A cysteine lies on an exposed β-sheet face of the target, an alpha-amylase from Aeromicrobium (the sequence may cover just one domain). Threonines, valines and a histidine surround it, and an 84-residue minibinder is modelled against this surface.

Target sequence: MTAPVGLTMTLASSTVAVTGTISDPEGFPLAGITVALFANGRDEGVRVDTTTTDDVGGYRFTRMHATVGDDYRVETTDPSGAHVFSQSIVTITSGPMTTHHRTIQVAGHIQGIVRAQDDSARVQSGTEVCVTATGEHAVQAVNVSARGRFRIGGLPAGEYAVTFHASNPKLADLPPTLVTVTAGRTTTIEDRALPTR

Starting binder: DEDSKNRWDKFRFKNFALMLLRSTKQAVVVKVDKKGKISIEEYKIKDEEDFLKLLKKHPDVKKLIKKFDDEDMQKLKNFLESKN

The predicted pose of the binder on its target:
């Protein structure tokens, strides 16, 4: 007796799909959003797959081997920094398709200039600075440009401590700069100079 | 290339970040505790043994690495293999 093809295919390809749309708060679809899928819920999940939203804000994960009631974590990241990082749980439903739509919030930005206080070309060109913005729910970091400019995006509204990390160990750390971030707005901080220890 | 070795590789998750610099073999962990206090810890990572010590002290970094895609993993390998 041969096993039914449907039974074999179901066992070997217990495949489902997760599909949906990523939109802004006004309902406009967002293209270019990175959507990552993780198994086993929030803290223990392994990355199952990653995709990018299309021109109508759509995304799809196929060829998943899942059981009805399984939880997956969906993480969205806007590489442009215009929208905040989001995570959510999708629970696999009966049938071949589970739909999961997300509205992601508009991000705020922080920008400024940071350089070594010693303005010699050797010190400036030999020093790379990383700028972090640390808040209760988000940490973001960027490399500064060659002229010391930085722009940190992707920040949910809230209070942030901005810190500077120089590759040159002779430069001292500054105390954190406290910044309030508002959705859809850019906060510019005063120019910073990293003193020599 | 030489310029790429002098740029920080940054990995973030929620309220913490790991930053790696190949040219100096520096690693920085930034995080916020439950009371809102910022923790910034810098390490010189000469080899994998030093990195394993960092992972023991910061279990959240270990969880972050579990989420790495191939590109992230390559950046970590480049950091650990760099010699300067």
């Amino acid at each position: 007796m041969t096993a039914p093809v449907g039974l074999t295919m179901t066992l070997a390809s217990s495949t489902v799909a997760v599909t949906g749309t990523i939109s802004d708060p006004e309902g406009f679809p967002l293209a270019g959003i990175t959507v990552a899928l993780f198994a086993n819920g929030r803290d223990e999940g392994v990355r199952v797959d990653t995709t990018t939203t299309d021109d109508v804000g759509g995304y799809r994960f196929t060829r998943m081997h899942a059981t009805v009631g399984d939880d997956y974590r969906v993480e969205t990241t806007d590489p442009s920094g215009a929208h905040v990082f989001s995570q959510s749980i999708v629970t696999i439903t009966s049938g071949p398709m589970t739909t999961h739509h997300r509205t992601i919030q508009v991000a705020g930005h922080i920008q400024g200039i940071v350089r070594a206080q010693d303005d010699s070309a050797r010190v400036q060109s030999g020093t790379e600075v990383c700028v972090t913005a640390t808040g209760e729910h988000a940490v973001q970091a960027v490399n500064v440009s060659a002229r010391g400019r930085f722009r940190i995006g992707g920040l949910p509204a809230g209070e942030y401590a901005v810190t500077f990390h120089a590759s040159n160990p002779k430069l001292a750390d500054l105390p954190p700069t406290l910044v309030t971030v508002t959705a859809g707005r850019t906060t510019t901080i005063e120019d910073r100079a990293l003193p020599t220890r | 290339d030489e310029d790429s070795k002098n740029r920080w590789d940054k990995f973030r998750f929620k309220n913490f970040a790991l930053m790696l610099l190949r040219s100096t073999k520096q690693a920085v962990v930034v995080k916020v505790d439950k009371k809102g206090k910022i923790s910034i810890e810098e390490y010189k990572i000469k080899d994998e043994e030093d990195f394993l010590k960092l992972l023991k002290k910061h279990p959240d970094v270990k969880k972050l690495i579990k989420k790495f895609d191939d590109e992230d993993m390559q950046k970590l390998k480049n950091f650990l293999e760099s010699k300067n």

All structures and outcomes here come from computation, with no experiment behind them. Each trial changes the parent, meaning the best design so far.

At the start, binder Trp8, Lys10 and Met19 gather around that cysteine, target Cys130. The backbone of binder Lys14 pairs with that of target Val139, and binder Lys67 reaches from a helix to form a salt bridge with target Glu75.

Trial 1 tries R7L; predicted binding drops sharply. In the parent, binder loop residue Arg7 lies against target Glu128 and Asn143, forms a salt bridge with Glu128 and hydrogen-bonds to the backbone of Val144. Leucine can make neither polar interaction, which may be the cost in this parent. The variant has no reliable pose in which to check that, and it is set aside.

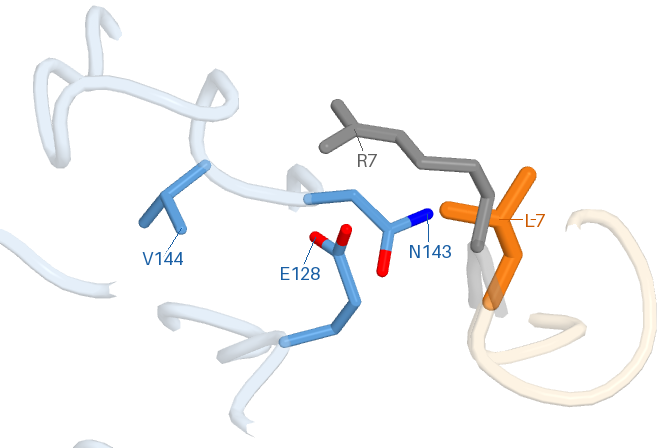
R7L near target Glu128, Asn143 and Val144, with the old side chain in gray, the new one in orange and target residues in blue. The close-ups each come from a single predicted structure, whose polar contacts are dashed; the text follows the consensus of the predictions, so the two can differ.

The bottom line on F13M, trial 2: predicted binding is essentially unaffected. Phe13, on the binder's first strand, only grazes target Glu75 and Gln87, and methionine only grazes target Val139. One marginal contact replaces another, and the parent stays.

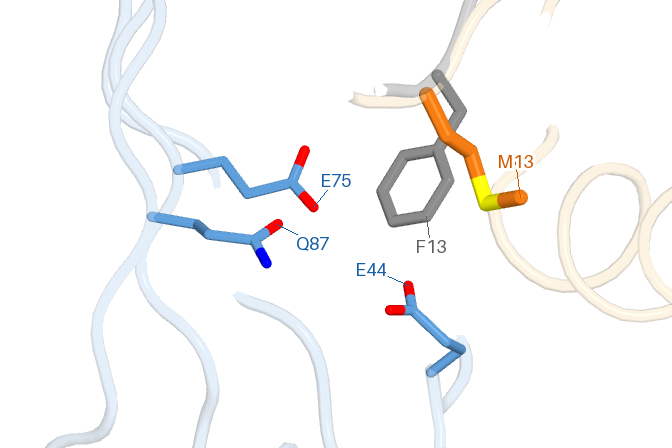
F13M with target Glu44, Glu75 and Gln87.

Trial 3 flags W8P with F16L as probably far looser than the parent. Binder loop residue Trp8 rests on target Cys130 and His165, and its backbone hydrogen-bonds to target Asn143. Phe16, on the binder's second strand, hardly reaches target Val139. Proline removes both the large ring and the backbone NH, making W8P the likelier cause, but the changes come together and the variant cannot be placed with confidence. Neither is kept.

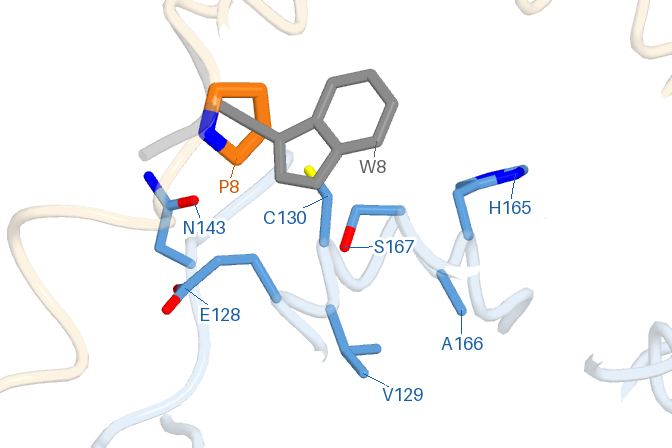
W8P laid onto the parent's pose, with target residues including Cys130, Asn143 and His165.

In trial 4, K14M appears strongly detrimental to predicted binding. Binder Lys14 sits in a loop and meets target Val139 through a backbone-to-backbone hydrogen bond, which methionine could in principle keep. No dependable pose emerges, and the parent's contacts do not explain the loss. Lysine stays.

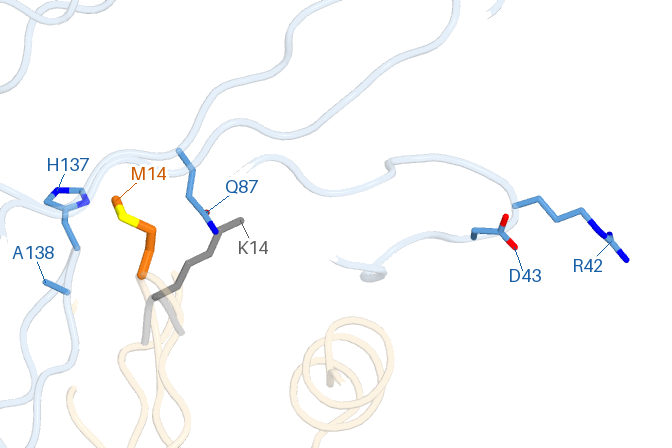
K14M with target Arg42, Asp43, Gln87, His137 and Ala138.

If we introduce F68Y, as trial 5 does, we can expect looser binding. Binder loop residue Phe68 only brushes target Arg47, and tyrosine adds just a hydroxyl. The variant's placement is uncertain, and so faint a contact offers no clear reason for the result. The change is dropped.

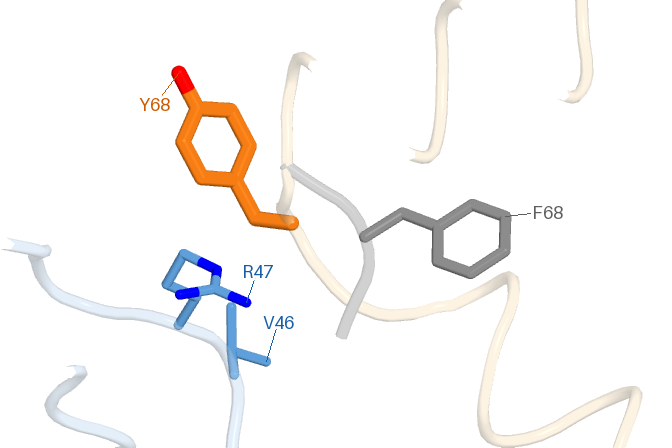
F68Y laid onto the parent's pose beside target Val46 and Arg47.

For predicted binding, W8L with K14Q in trial 6 is very harmful. Leucine offers less surface than the binder's tryptophan to cover target Cys130 and His165, while glutamine removes a charge from the loop that meets target Val139. Either could matter, and there is no trustworthy pose to examine. The starting design remains the parent.

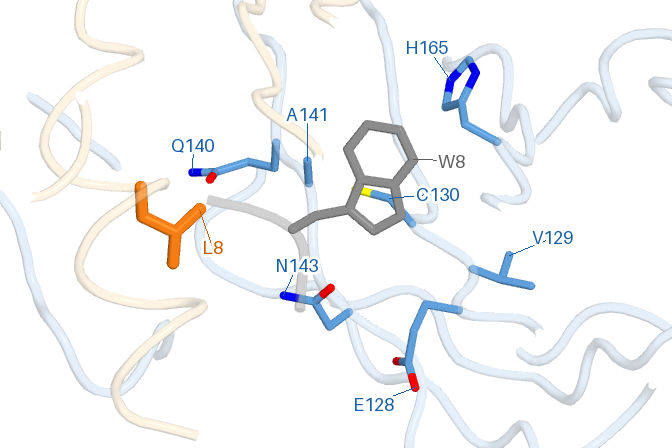
W8L laid onto the parent's pose, with target residues including Cys130, Asn143 and His165.

Trial 7 tries L21H; modelled binding rises. Leu21, on the binder's second strand, touches target Ser167. Histidine keeps that contact and also reaches target Glu128. Binder Trp8 now settles against target Glu128 and Val129 as well, with a hydrogen bond to the Glu128 backbone. A polar ring plausibly suits this serine and glutamate edge better than a hydrocarbon does. L21H is carried forward.

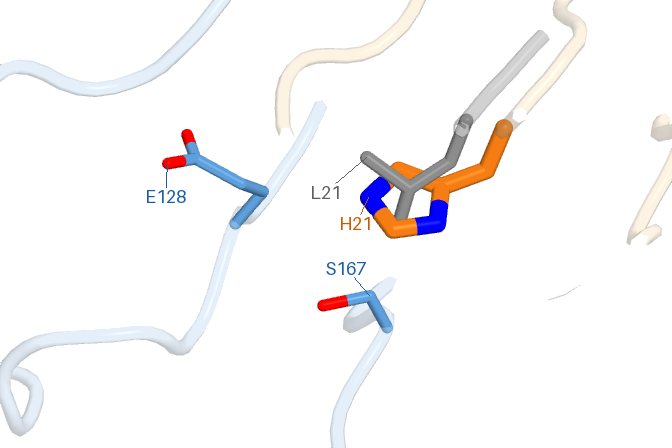
L21H with target Glu128 and Ser167.

The bottom line on R12Q, trial 8: improved predicted binding. Arg12, on the binder's first strand, lies against target Gln140 and hydrogen-bonds to it. Glutamine keeps the packing and bonds to the backbone of target Ala141, suggesting that the shorter amide fits well along this strand. Binder Arg7 loses its salt bridge to target Glu128, yet the variant comes out ahead and becomes the parent.

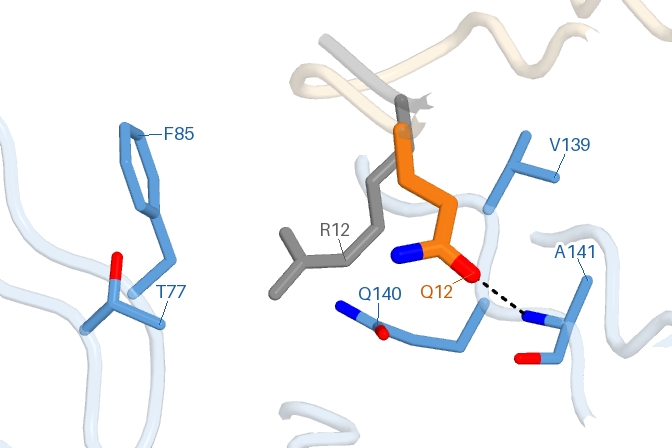
R12Q with target Thr77, Phe85, Val139, Gln140 and Ala141.

Trial 9 flags K14T as probably indistinguishable from the parent. By now binder Lys14 hydrogen-bonds to target Gln87 as well as to the Val139 backbone. Threonine gives up Gln87 but keeps Val139, adds a backbone bond to target Ala138 and leans on target Phe85. The exchange seems even, so this parent does not appear to need a positive charge here. Lysine is retained.

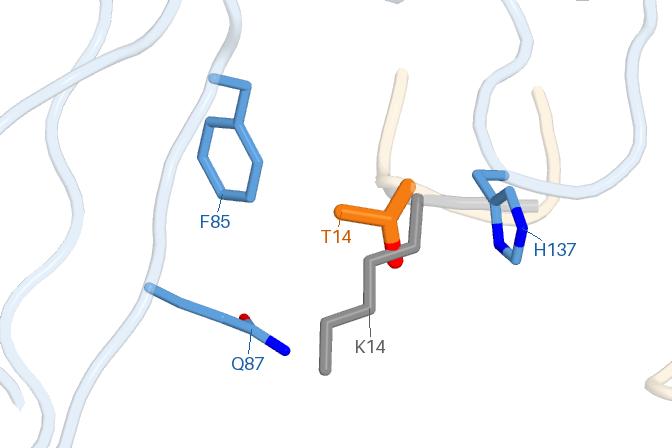
K14T with target Phe85, Gln87 and His137.

In trial 10, A17L with Q26E appears highly detrimental to computed binding. Ala17, on the binder's second strand, sits against target Val139, and leucine extends to Thr132 and Ala141 too. On the third strand, binder Gln26 contacts target Ser167, which glutamate scarcely reaches, although binder His21 gains a hydrogen bond to it. Leucine may crowd a close fit, or the new charge may be poorly accommodated; the trial cannot tell these apart. Both are discarded.

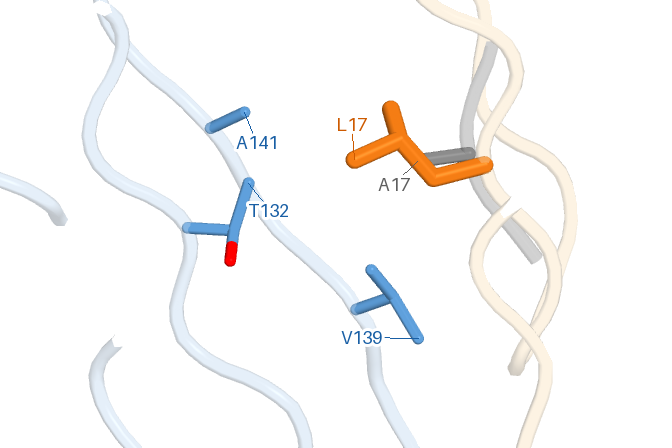
A17L with target Thr132, Val139 and Ala141.

If we introduce F16L and R22K, in trial 11, the prediction is tighter binding. Binder position 16 skims target Val139 with either side chain, and loop position 22 has no lasting target contact before or after. Elsewhere, binder Asn15 gains contact with target His137 while binder Val32 leaves target Thr134. These shifts do not clearly explain the gain, and neither change can take the credit alone. Both enter the parent.

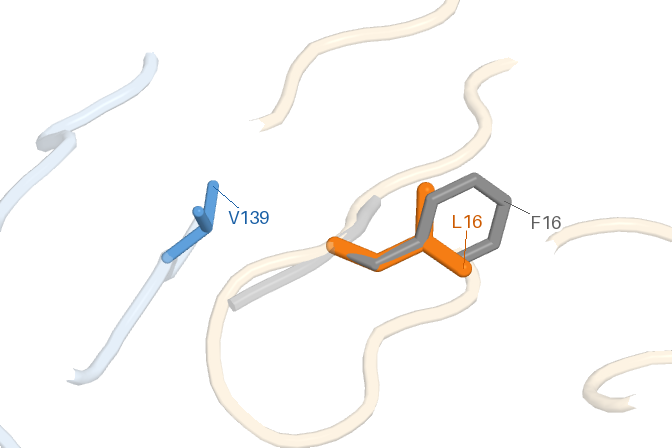
F16L beside target Val139.

For modelled binding, K10I in trial 12 is beneficial. Lys10, on the binder's first strand, lies across target Cys130, Ala141 and Val142, while isoleucine touches only the latter two. A β-branched hydrophobic residue favors strands and probably suits this nonpolar patch better than a charged one. Binder Asn15 gains a hydrogen bond to the backbone of target Glu136, and binder Val28 and Val32 meet target His165 and Thr134, respectively. Binder Arg7 slips off target Asn143, and binder Asp69 off target Arg47. K10I is kept.

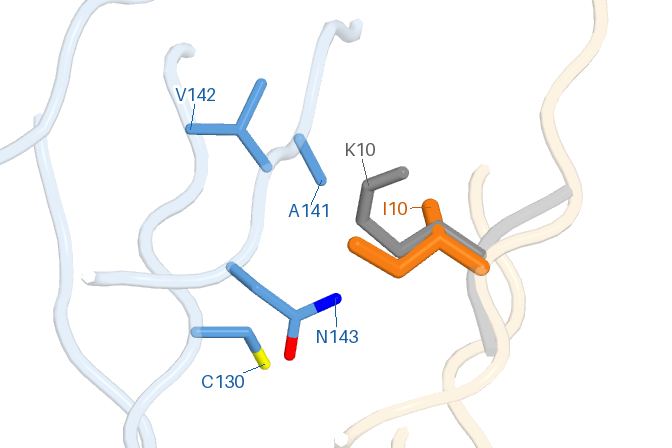
K10I with target Cys130, Ala141, Val142 and Asn143.

Trial 13 tries E42A; predicted binding holds steady. Glu42, on the binder's fourth strand, sits near the like charge of target Asp173. Alanine removes that pairing and makes no stable contact of its own. Contacts elsewhere come and go, with binder Asn15 losing target Glu136 and His137, so any relief of repulsion may be small or offset. The parent is unchanged.

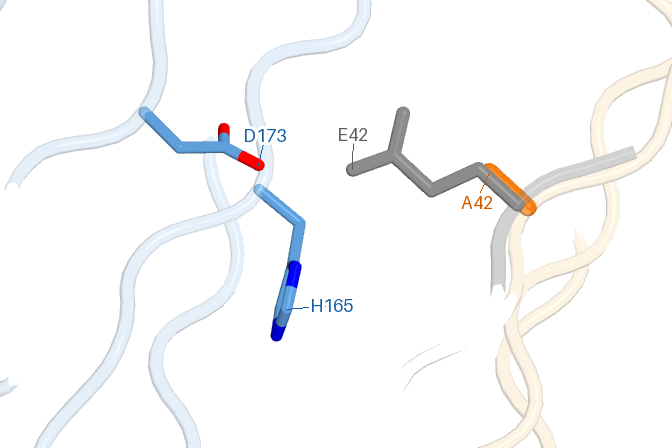
E42A with target His165 and Asp173.

The bottom line on R7D with D69S, trial 14: computed binding is about the same. Binder Arg7 contacts target Glu128 and hydrogen-bonds to the Val144 backbone. Aspartate loses that bond and puts a negative charge near Glu128, but touches target Asn143. Binder loop position 69 only brushes target Arg47 either way. The contrast with R7L may reflect a preference for polar residues, or a parent that already does without the salt bridge. Neither change is adopted.

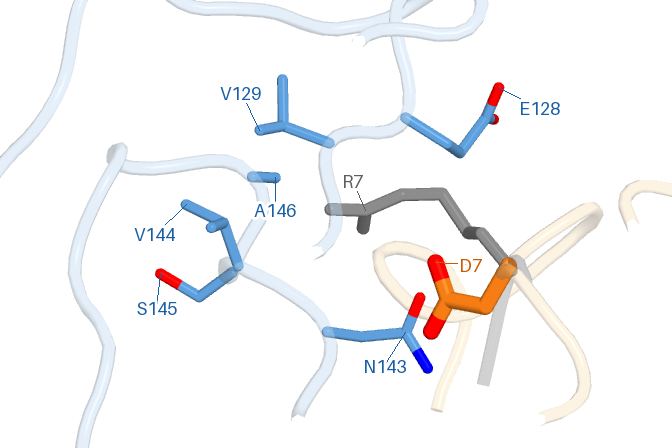
R7D with target residues including Glu128, Asn143 and Val144.

Trial 15 flags N6S as predicted to bind much like the parent. Binder loop residue Asn6 hydrogen-bonds to target Asn143, which the shorter serine hardly reaches. Binder Gln26 also loses its bond to the backbone of target Ser167, while binder Asp69 regains target Arg47. The lost bonds seem to be worth little on balance, and the parent stands.

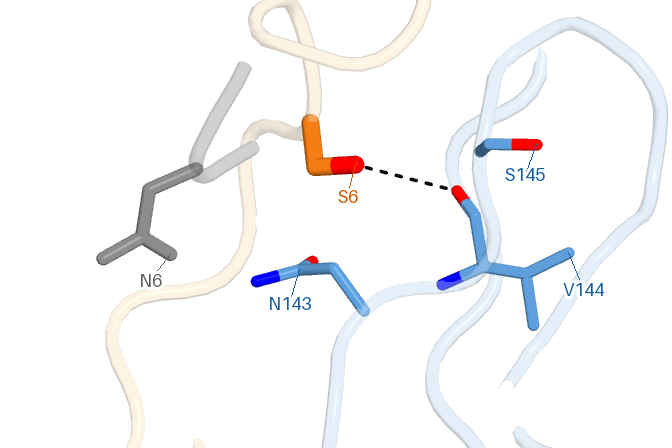
N6S with target Asn143, Val144 and Ser145.

In trial 16, I38T appears inconsequential for predicted binding. On the binder's fourth strand, both side chains rest on target Thr134, perhaps because they share a β-branched shape. Several contacts shift elsewhere with no evident net effect, and isoleucine stays.

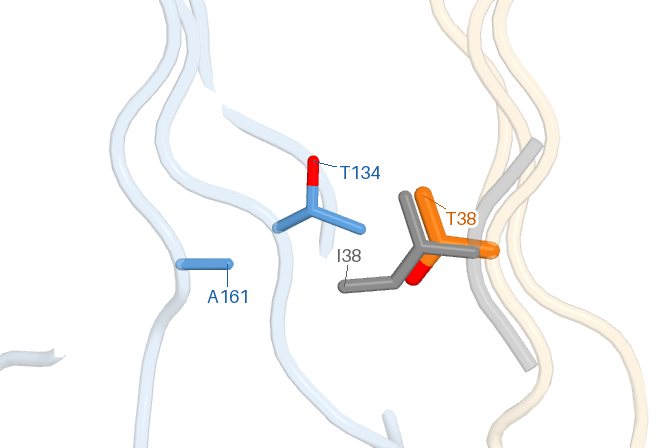
I38T with target Thr134 and Ala161.

The best design of the series is the variant from trial 12, carrying K10I, R12Q, F16L, L21H and R22K. It is predicted to bind far better than the start, with a confidently modelled interface.

Final binder: DEDSKNRWDIFQFKNLALMLHKSTKQAVVVKVDKKGKISIEEYKIKDEEDFLKLLKKHPDVKKLIKKFDDEDMQKLKNFLESKN

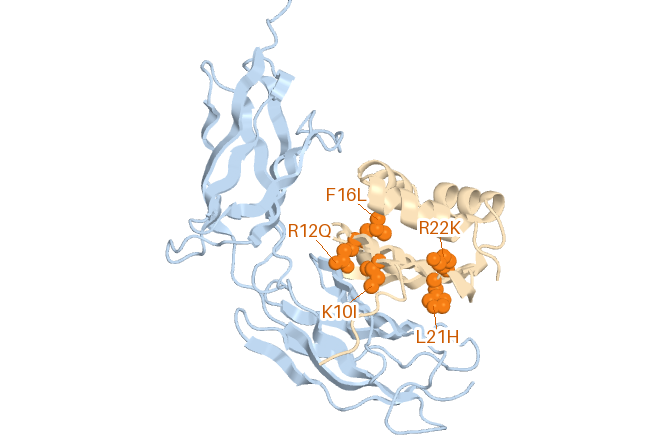
The whole final complex, with the target in pale blue, the binder in pale orange and side chains that differ from the start as orange spheres.

Against this target, the predictions favor a binder sheet with a nonpolar center and polar edges. Three preferences rest on single changes: isoleucine at binder position 10 over target Ala141 and Val142, glutamine at 12 to reach the Ala141 backbone, and histidine at 21 beside target Glu128 and Ser167. The best design also keeps binder Trp8 and Met19 over target Cys130, and the backbone bond from binder position 14 to target Val139. A large aromatic at 8, a small residue at 17 and a neutral one at 26 look prudent, although the evidence comes only from paired changes.

The predictions disfavor leucine at binder position 7, methionine at 14 and tyrosine at 68, at least in the starting design. Polar side chains look safer at 7, and either lysine or threonine serves at 14. Binder positions 6, 13, 38, 42 and 69 tolerate the replacements tried, with no predicted gain.